# Reading a nanobody interface on a YqaJ domain

This site asks a binder to solve two chemical problems at once. Nonpolar side chains from a helix and several strands offer surface to bury, but acidic residues and a lysine lie among them, and covering a charge without supplying a partner is costly. The target is a YqaJ domain-containing protein from Trichonephila clavata, and the binder is a nanobody. All structures and changes in binding here come from computation, with none measured.

Target sequence: MEYGESHEGEALKSLENALGLKIRPCGLFIHPKLQYLAATPDGLVDDGIVEVKCPASCQDITPNQAISLKKFLFWKIDRFGQIHANTNHDYFYQVQGQLQVTEKEYCFFVMWTKKGCEMEKIFRDNDF

Starting nanobody: EVQLLESGGGLVQPGGSLRLSCAASGRFFSTFDVGWFRQAPGKGREFVATIRSHGGTTYYGDSVKGRFTISRDNSKNTAYLQMNSLRAEDTAVYYCAADPLSSDEYYRPENYQYWGQGTQVTVSS

The predicted pose of the binder on its target:
Amino acid sequence: MEYGESHEGEALKSLENALGLKIRPCGLFIHPKLQYLAATPDGLVDDGIVEVKCPASCQDITPNQAISLKKFLFWKIDRFGQIHANTNHDYFYQVQGQLQVTEKEYCFFVMWTKKGCEMEKIFRDNDF
Amino acid sequence: EVQLLESGGGLVQPGGSLRLSCAASGRFFSTFDVGWFRQAPGKGREFVATIRSHGGTTYYGDSVKGRFTISRDNSKNTAYLQMNSLRAEDTAVYYCAADPLSSDEYYRPENYQYWGQGTQVTVSS
């Protein structure tokens, strides 16, 4: 059992509390036209999906510390303190793929550690 | 949990200007659509403006279009409503509201999860 998978429940509860909403469990989505493509998001909201990463190598630092130490390369912090996805990172391709399969408009992408939680709302890029 | 606090209301003459602020506490302000609604005595809440979390797209109620401008500064966790060319009919309590779900019907108050306490705007000579 992977460390990240064992902590997804804690991460989802943290997000529910922070946003004041309920995240529904979901099963398998199959692409409506390319039926060999499937997705299983970690959760569902209205017109969105939720994807959680709980990297074991970062479990004892905050997500912002992990970004600053270059231990979570998916995110960069801009001059205003806001995080942004590196669109060349594999996670970005995974997120866009899941959005295409599920036909949802956005993904709450969450990094969770025992020290904190950080999130970006990533919208589907139909040109990607 | 997000808390919203409006400020900047007050008394102003017709034709004047006023800038409202909506300061958010809590996390993830950049993921919320922010809306402004207003309520005059004895009336329901009227949609004023919304700014989307994604792309900064803005929408305005017909009665304020061209006179009001909504904006946001995610680094300060704050949204703004610049109100120009104010009229007596703009007199109302103005409420800030936030929606994390990017609901299509941005003009419906029921689609907003969090609400501020409101700030009074009075336009009177």
């Amino acid at each position: 059992m992977e460390y990240g998978e064992s902590h997804e429940g804690e991460a989802l509860k943290s997000l529910e509390n922070a946003l004041g909403l309920k995240i529904r469990p979901c099963g398998l989505f199959i692409h409506p036209k390319l039926q060999y493509l499937a997705a299983t998001p970690d959760g569902l909201v209205d017109d969105g999906i939720v994807e959680v990463k709980c990297p074991a190598s970062c479990q004892d630092i905050t997500p912002n510390q992990a970004i600053s130490l270059k231990k979570f390369l998916f995110w960069k912090i801009d001059r205003f303190g806001q995080i942004h996805a590196n669109t060349n990172h594999d996670y970005f391709y995974q997120v866009q793929g899941q959005l295409q399969v599920t036909e949802k408009e956005y993904c709450f992408f969450v990094m969770w550690t025992k020290k904190g939680c950080e999130m970006e709302k990533i919208f589907r890029d139909n040109d990607f | 949990e997000v808390q919203l606090l409006e400020s900047g209301g007050g008394l102003v003459q017709p034709g004047g200007s006023l800038r409202l602020s909506c300061a958010a506490s809590g996390r993830f302000f950049s993921t919320f659509d922010v809306g402004w609604f207003r309520q005059a005595p004895g009336k329901g809440r009227e949609f004023v403006a919304t700014i989307r979390s994604h792309g900064g797209t803005t929408y305005y109620g017909d009665s304020v279009k061209g006179r009001f401008t909504i904006s946001r500064d995610n680094s300060k966790n704050t949204a703004y409503l610049q109100m120009n060319s104010l009229r007596a009919e703009d007199t109302a309590v103005y409420y800030c509201a936030a929606d994390p779900l990017s609901s299509d019907e941005y003009y419906r108050p029921e689609n907003y999860q969090y609400w501020g306490q409101g700030t009074q705007v009075t336009v009177s000579s």

Numbering runs sequentially along each chain, without an antibody scheme. Each round alters the parent sequence, meaning the best nanobody so far, and a variant takes over only if it is predicted to bind better.

## The helix end and the nonpolar patch

Round 1 makes p.Tyr114Leu in CDR3, where the tyrosine rests against target Leu19 and hydrogen-bonds to the backbone of Leu19 and Gly20. When it is introduced, the complex is predicted to be tighter, and the variant becomes the parent sequence. The leucine only grazes Leu19 and lacks those hydrogen bonds. The contacts do not explain the gain, but the tyrosine appears dispensable.

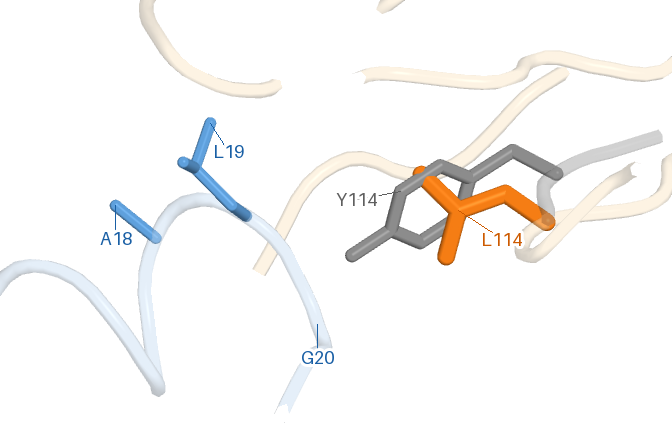
Substitution p.Tyr114Leu beside target Ala18, Leu19 and Gly20, with the old side chain gray, the new one orange and target residues blue. Only one of the repeated predictions is pictured each time, with dashes for its possible hydrogen bonds; the discussion ignores those that don't recur across predictions.

Round 2 makes p.Phe28Leu in CDR1, whose ring lies against target Ala18, Leu19, Glu118 and Met119. In the computational screen, this is predicted to weaken binding greatly. No reliable bound arrangement emerges. A plausible inference is that leucine, though hydrophobic, cannot bridge helix and strand as a broad, flat ring does.

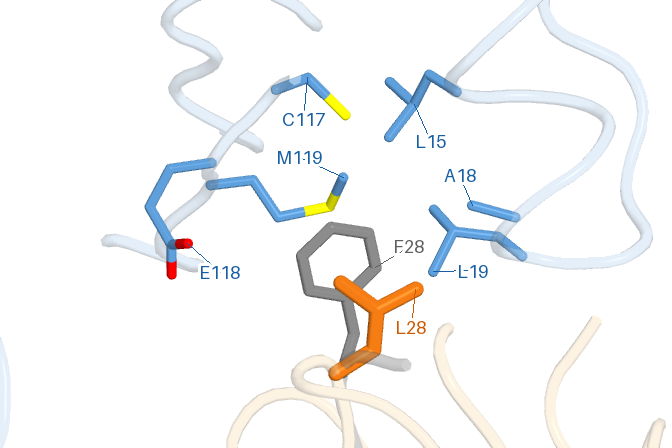
Substitution p.Phe28Leu among target Leu15, Ala18, Leu19, Cys117, Glu118 and Met119.

Round 3 makes p.Phe32Met, replacing a CDR1 ring that contacts only target Leu19. Swapping in methionine is expected to leave the nanobody about as good a binder, so the parent sequence stays. Methionine just brushes Leu19, and binder Ser102 loses its packing against target Tyr106. Close packing at position 32 seems to contribute little.

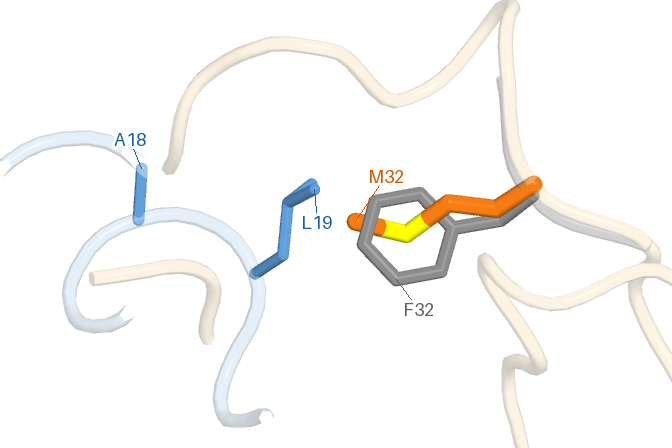
Substitution p.Phe32Met near target Ala18 and Leu19.

Round 4 makes p.Leu101Ile in CDR3. This leucine nestles against target Leu21 and Val45 while its backbone hydrogen-bonds to Tyr106. With isoleucine in the parent sequence, predicted binding is severely weakened, and the model cannot place the nanobody with confidence. The two residues are isomers, so shape is the likely issue: isoleucine branches nearer the backbone and may fit this spot poorly.

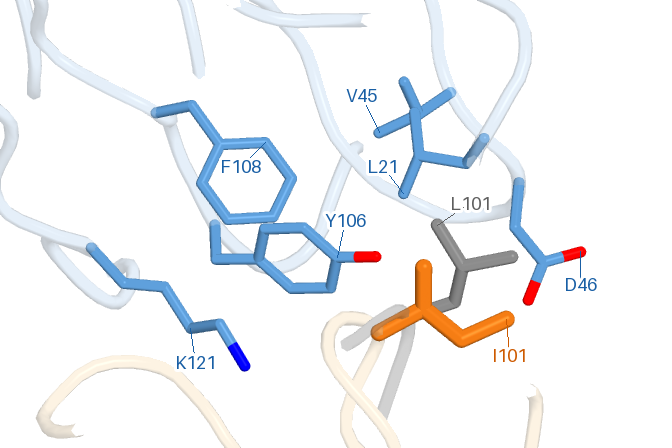
Substitution p.Leu101Ile with target Leu21, Val45, Asp46, Tyr106, Phe108 and Lys121.

Round 5 combines p.Phe28Trp, p.Thr31Gly and p.Phe32Ser. Binder Phe28 spans helix and strand, Phe32 touches target Leu19, and Thr31 packs against target Met119 and Lys121, with a backbone hydrogen bond to the latter. When all three are introduced, the modelled complex is far weaker and has no dependable geometry. Tryptophan may crowd its site while the smaller residues give up packing, but no single substitution can be blamed.

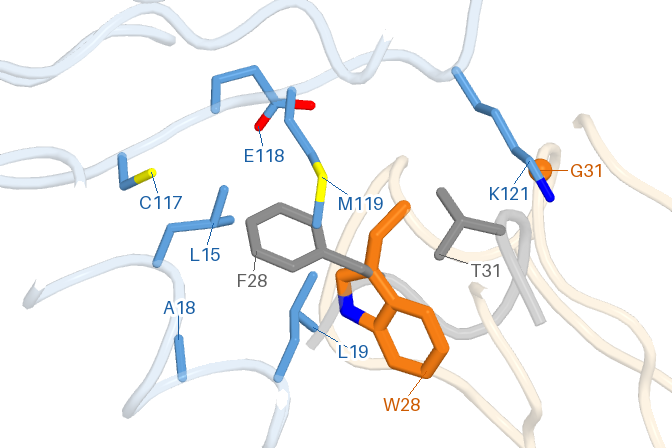
Substitutions p.Phe28Trp and p.Thr31Gly near target Ala18, Leu19, Glu118, Met119 and Lys121.

## Along the target strand from Cys117 to Lys121

Round 6 makes p.Arg27Ala in CDR1, removing a salt bridge to target Glu118 and a hydrogen bond to the Cys117 backbone. The screen predicts weaker binding. Alanine makes no lasting contact, although binder Phe28 now reaches Cys117. That extra packing apparently cannot replace the arginine's polar interactions.

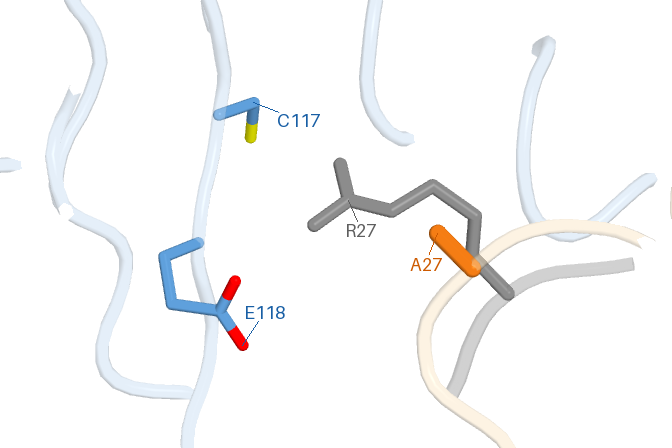
Substitution p.Arg27Ala beside target Cys117 and Glu118.

Round 7 makes p.Arg27Asp, reversing the charge of the same partner of target Cys117 and Glu118. Swapping in aspartate is expected to leave a weaker binder. It too fails to engage the target, and binder Phe28 again picks up Cys117. Since alanine and aspartate fare similarly, losing the arginine is a simpler explanation than charge repulsion.

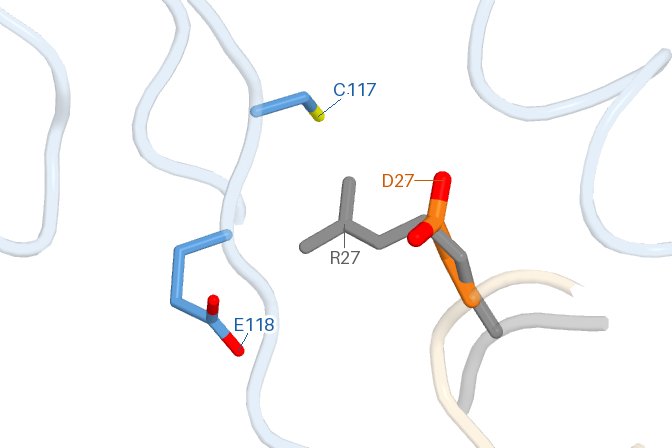
Substitution p.Arg27Asp beside target Cys117 and Glu118.

Round 8 makes p.Ser53Tyr in CDR2, where serine lightly touches target Lys121 and Phe123. With tyrosine in the parent sequence, computed binding is much weakened, and no trustworthy complex forms. A light contact does not guarantee spare room, and the large ring probably crowds this part of the interface.

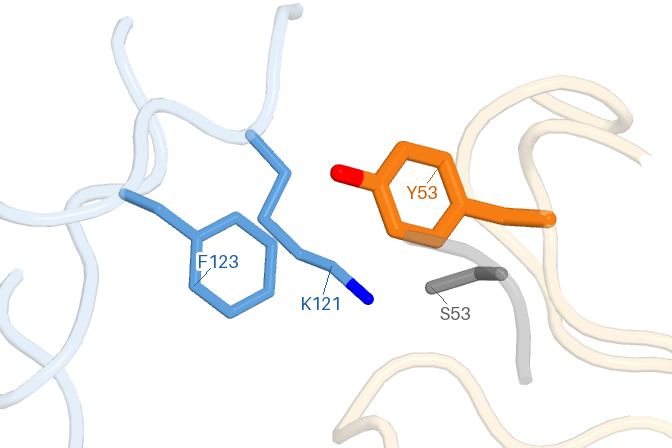
Substitution p.Ser53Tyr next to target Lys121 and Phe123.

## Where CDR1 and CDR3 meet the target

Round 9 combines p.Thr31Ser, p.Leu101Val and p.Ser102His. Binder Thr31 lies on target Met119 and Lys121, Leu101 on Leu21 and Val45, and Ser102 packs against Tyr106 while hydrogen-bonding to Lys121. When these are introduced, the complex is predicted to be far weaker, with its arrangement left uncertain. Valine branches early, like isoleucine, which fits round 4, but the other substitutions could also contribute.

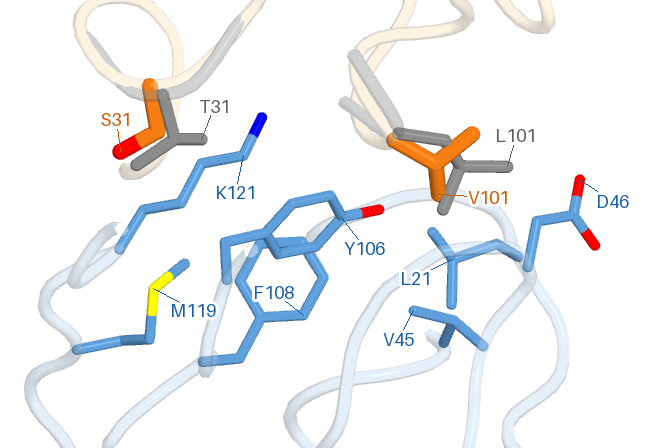
Substitutions p.Leu101Val and p.Thr31Ser, laid onto the earlier design's pose, near target Leu21, Val45, Tyr106, Met119 and Lys121.

Round 10 makes p.Phe32Tyr, adding a hydroxyl to the ring that rests on target Leu19. The screen predicts essentially unchanged binding, and the parent sequence is retained. Tyrosine keeps the Leu19 contact. Together with methionine, this suggests that position 32 accepts various large, mostly nonpolar side chains.

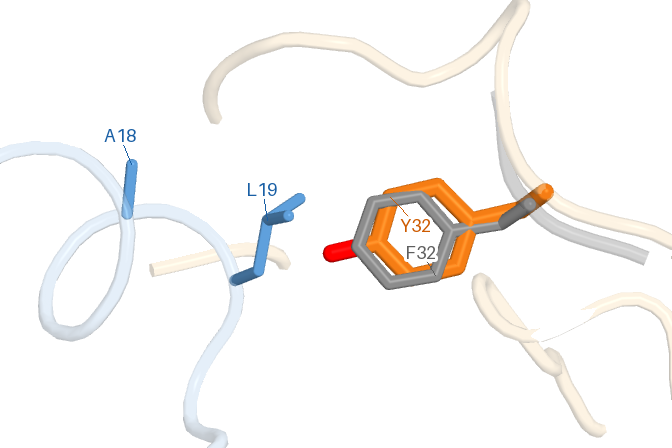
Substitution p.Phe32Tyr near target Ala18 and Leu19.

Round 11 makes p.Leu101Asp at the residue that covers target Leu21 and Val45 and bonds through its backbone to Tyr106. Swapping in aspartate is expected to leave a far weaker binder, and the model finds no convincing way to seat it. A carboxylate would presumably be costly to bury here, especially near target Asp46. Given the isoleucine result, this position seems to need both leucine's nonpolar character and its shape.

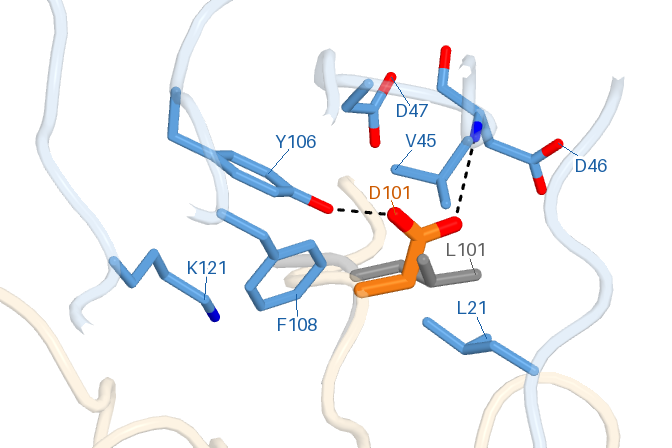
Substitution p.Leu101Asp with target Leu21, Val45, Asp46, Asp47, Tyr106, Phe108 and Lys121.

Round 12 combines p.Thr31Val, p.His54Asp and p.Leu114Thr. Binder Thr31 contacts target Met119 and Lys121, His54 leans on Phe123, and Leu114 skims Leu19. When these enter the parent sequence, predicted binding improves, and all three are carried forward. Val31 keeps threonine's contacts and adds target Phe108, Asp54 still packs against Phe123, and Thr114 has no persistent contact.

Elsewhere, binder Asp33 gains a salt bridge to target Lys121, binder Glu1 forms a backbone hydrogen bond with Ala18, and binder Phe28 reaches Cys117. Trading threonine's hydroxyl for a methyl may suit the nonpolar surroundings, and Asp54 may make the neighborhood more hospitable to the lysine, but the credit cannot be divided.

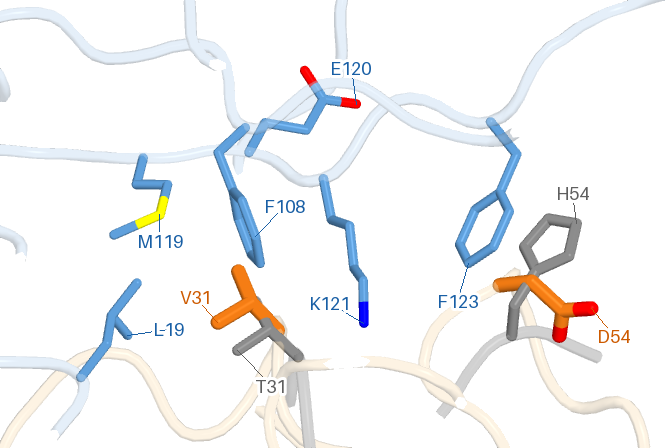
Substitutions p.Thr31Val and p.His54Asp near target Phe108, Met119, Lys121 and Phe123.

## Charges around the site

Round 13 makes p.Phe28Glu, replacing the ring that now contacts target Ala18, Leu19, Cys117, Glu118 and Met119. When it is introduced, the modelled complex is weaker. Glutamate retains only the Met119 packing and sits close to the like charge of Glu118, while binder Gln113 loses hydrogen bonds to the backbone of target Leu19 and Gly20. Losing the ring is the likely cost, perhaps with added repulsion. The contacts do not explain why the drop is milder than with leucine, though the parent sequence differs.

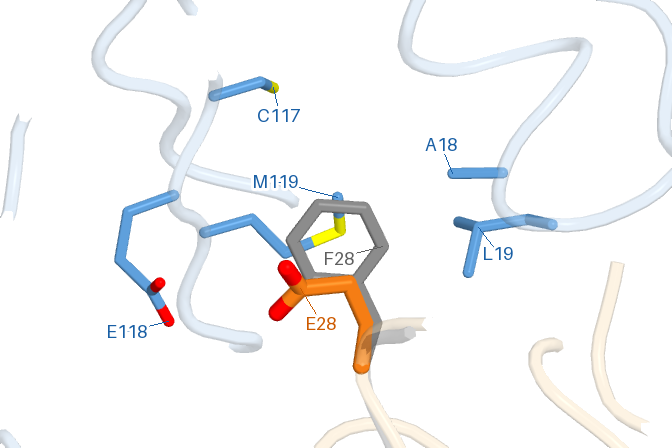
Substitution p.Phe28Glu among target Ala18, Leu19, Cys117, Glu118 and Met119.

Round 14 combines p.Asp54His, p.Arg108Glu and p.Asn111Ser. Binder Asp54 touches target Phe123, whereas binder Arg108 and Asn111 in CDR3 have no regular partners. The screen predicts weaker binding. His54 still contacts Phe123, and the other two remain unengaged. However, the salt bridge from binder Asp33 to target Lys121 disappears, as do the backbone hydrogen bonds from binder Glu1 to Ala18 and binder Leu101 to Tyr106. This fits an indirect role for Asp54 without isolating it.

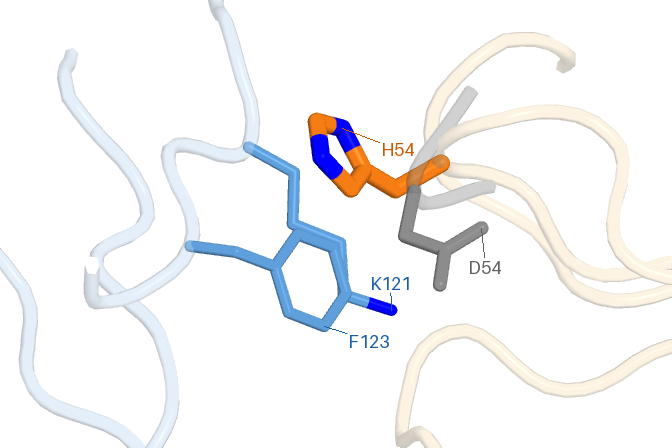
Substitution p.Asp54His next to target Lys121 and Phe123.

Round 15 makes p.Asp104Arg in CDR3, where aspartate has no consistent target contact. Swapping in arginine is expected to give a stronger binder, and the variant becomes the parent sequence. Arg104 forms salt bridges with target Asp47 and Glu105, although hydrogen bonds from binder Ser53 to Lys121 and binder Gln113 to Leu19 are lost. A long, positive side chain probably complements these acidic loops as aspartate could not.

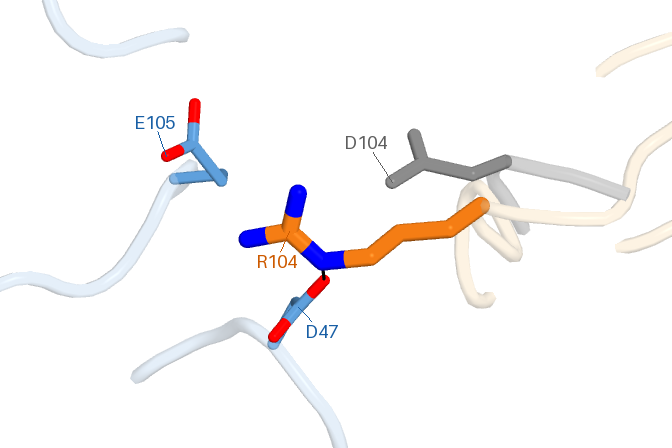
Substitution p.Asp104Arg with target Asp47 and Glu105.

## What the target asks of a binder

The best design carries p.Thr31Val, p.His54Asp, p.Asp104Arg and p.Tyr114Thr relative to the start. It is predicted to bind far better than the starting nanobody, with moderate confidence in the modelled interface.

Final nanobody: EVQLLESGGGLVQPGGSLRLSCAASGRFFSVFDVGWFRQAPGKGREFVATIRSDGGTTYYGDSVKGRFTISRDNSKNTAYLQMNSLRAEDTAVYYCAADPLSSREYYRPENYQTWGQGTQVTVSS

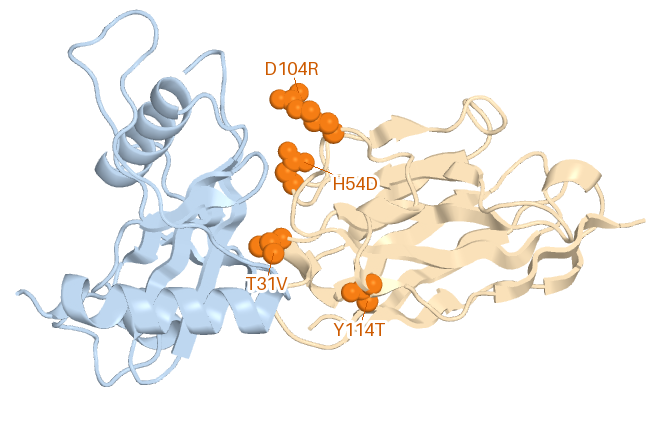
The whole final complex, with the target pale blue, the binder pale orange and side chains that differ from the start as orange spheres.

The predictions favor two closely fitted nonpolar anchors on the binder: phenylalanine at 28, bridging target Leu19 and Met119, and leucine at 101, against target Leu21 and Val45. Valine at 31 suits target Phe108 and Met119, though it is tested only alongside other substitutions.

Around these anchors, the predictions favor polar partners. Binder Arg104 meets target Asp47 and Glu105, and binder Arg27 bonds to the Cys117 backbone, although its Glu118 salt bridge is absent from the final model. Target Lys121 is held by binder Asp33, Ser102 and the backbones of Val31 and Pro100, with Asp54 a possible helper.

Binder position 32 tolerates other large side chains, and 114 needs no steady contact. The predictions argue against acids at either anchor, removal of Arg27, a bulky ring at 53, and even conservative-looking swaps that alter the shape of Phe28 or Leu101.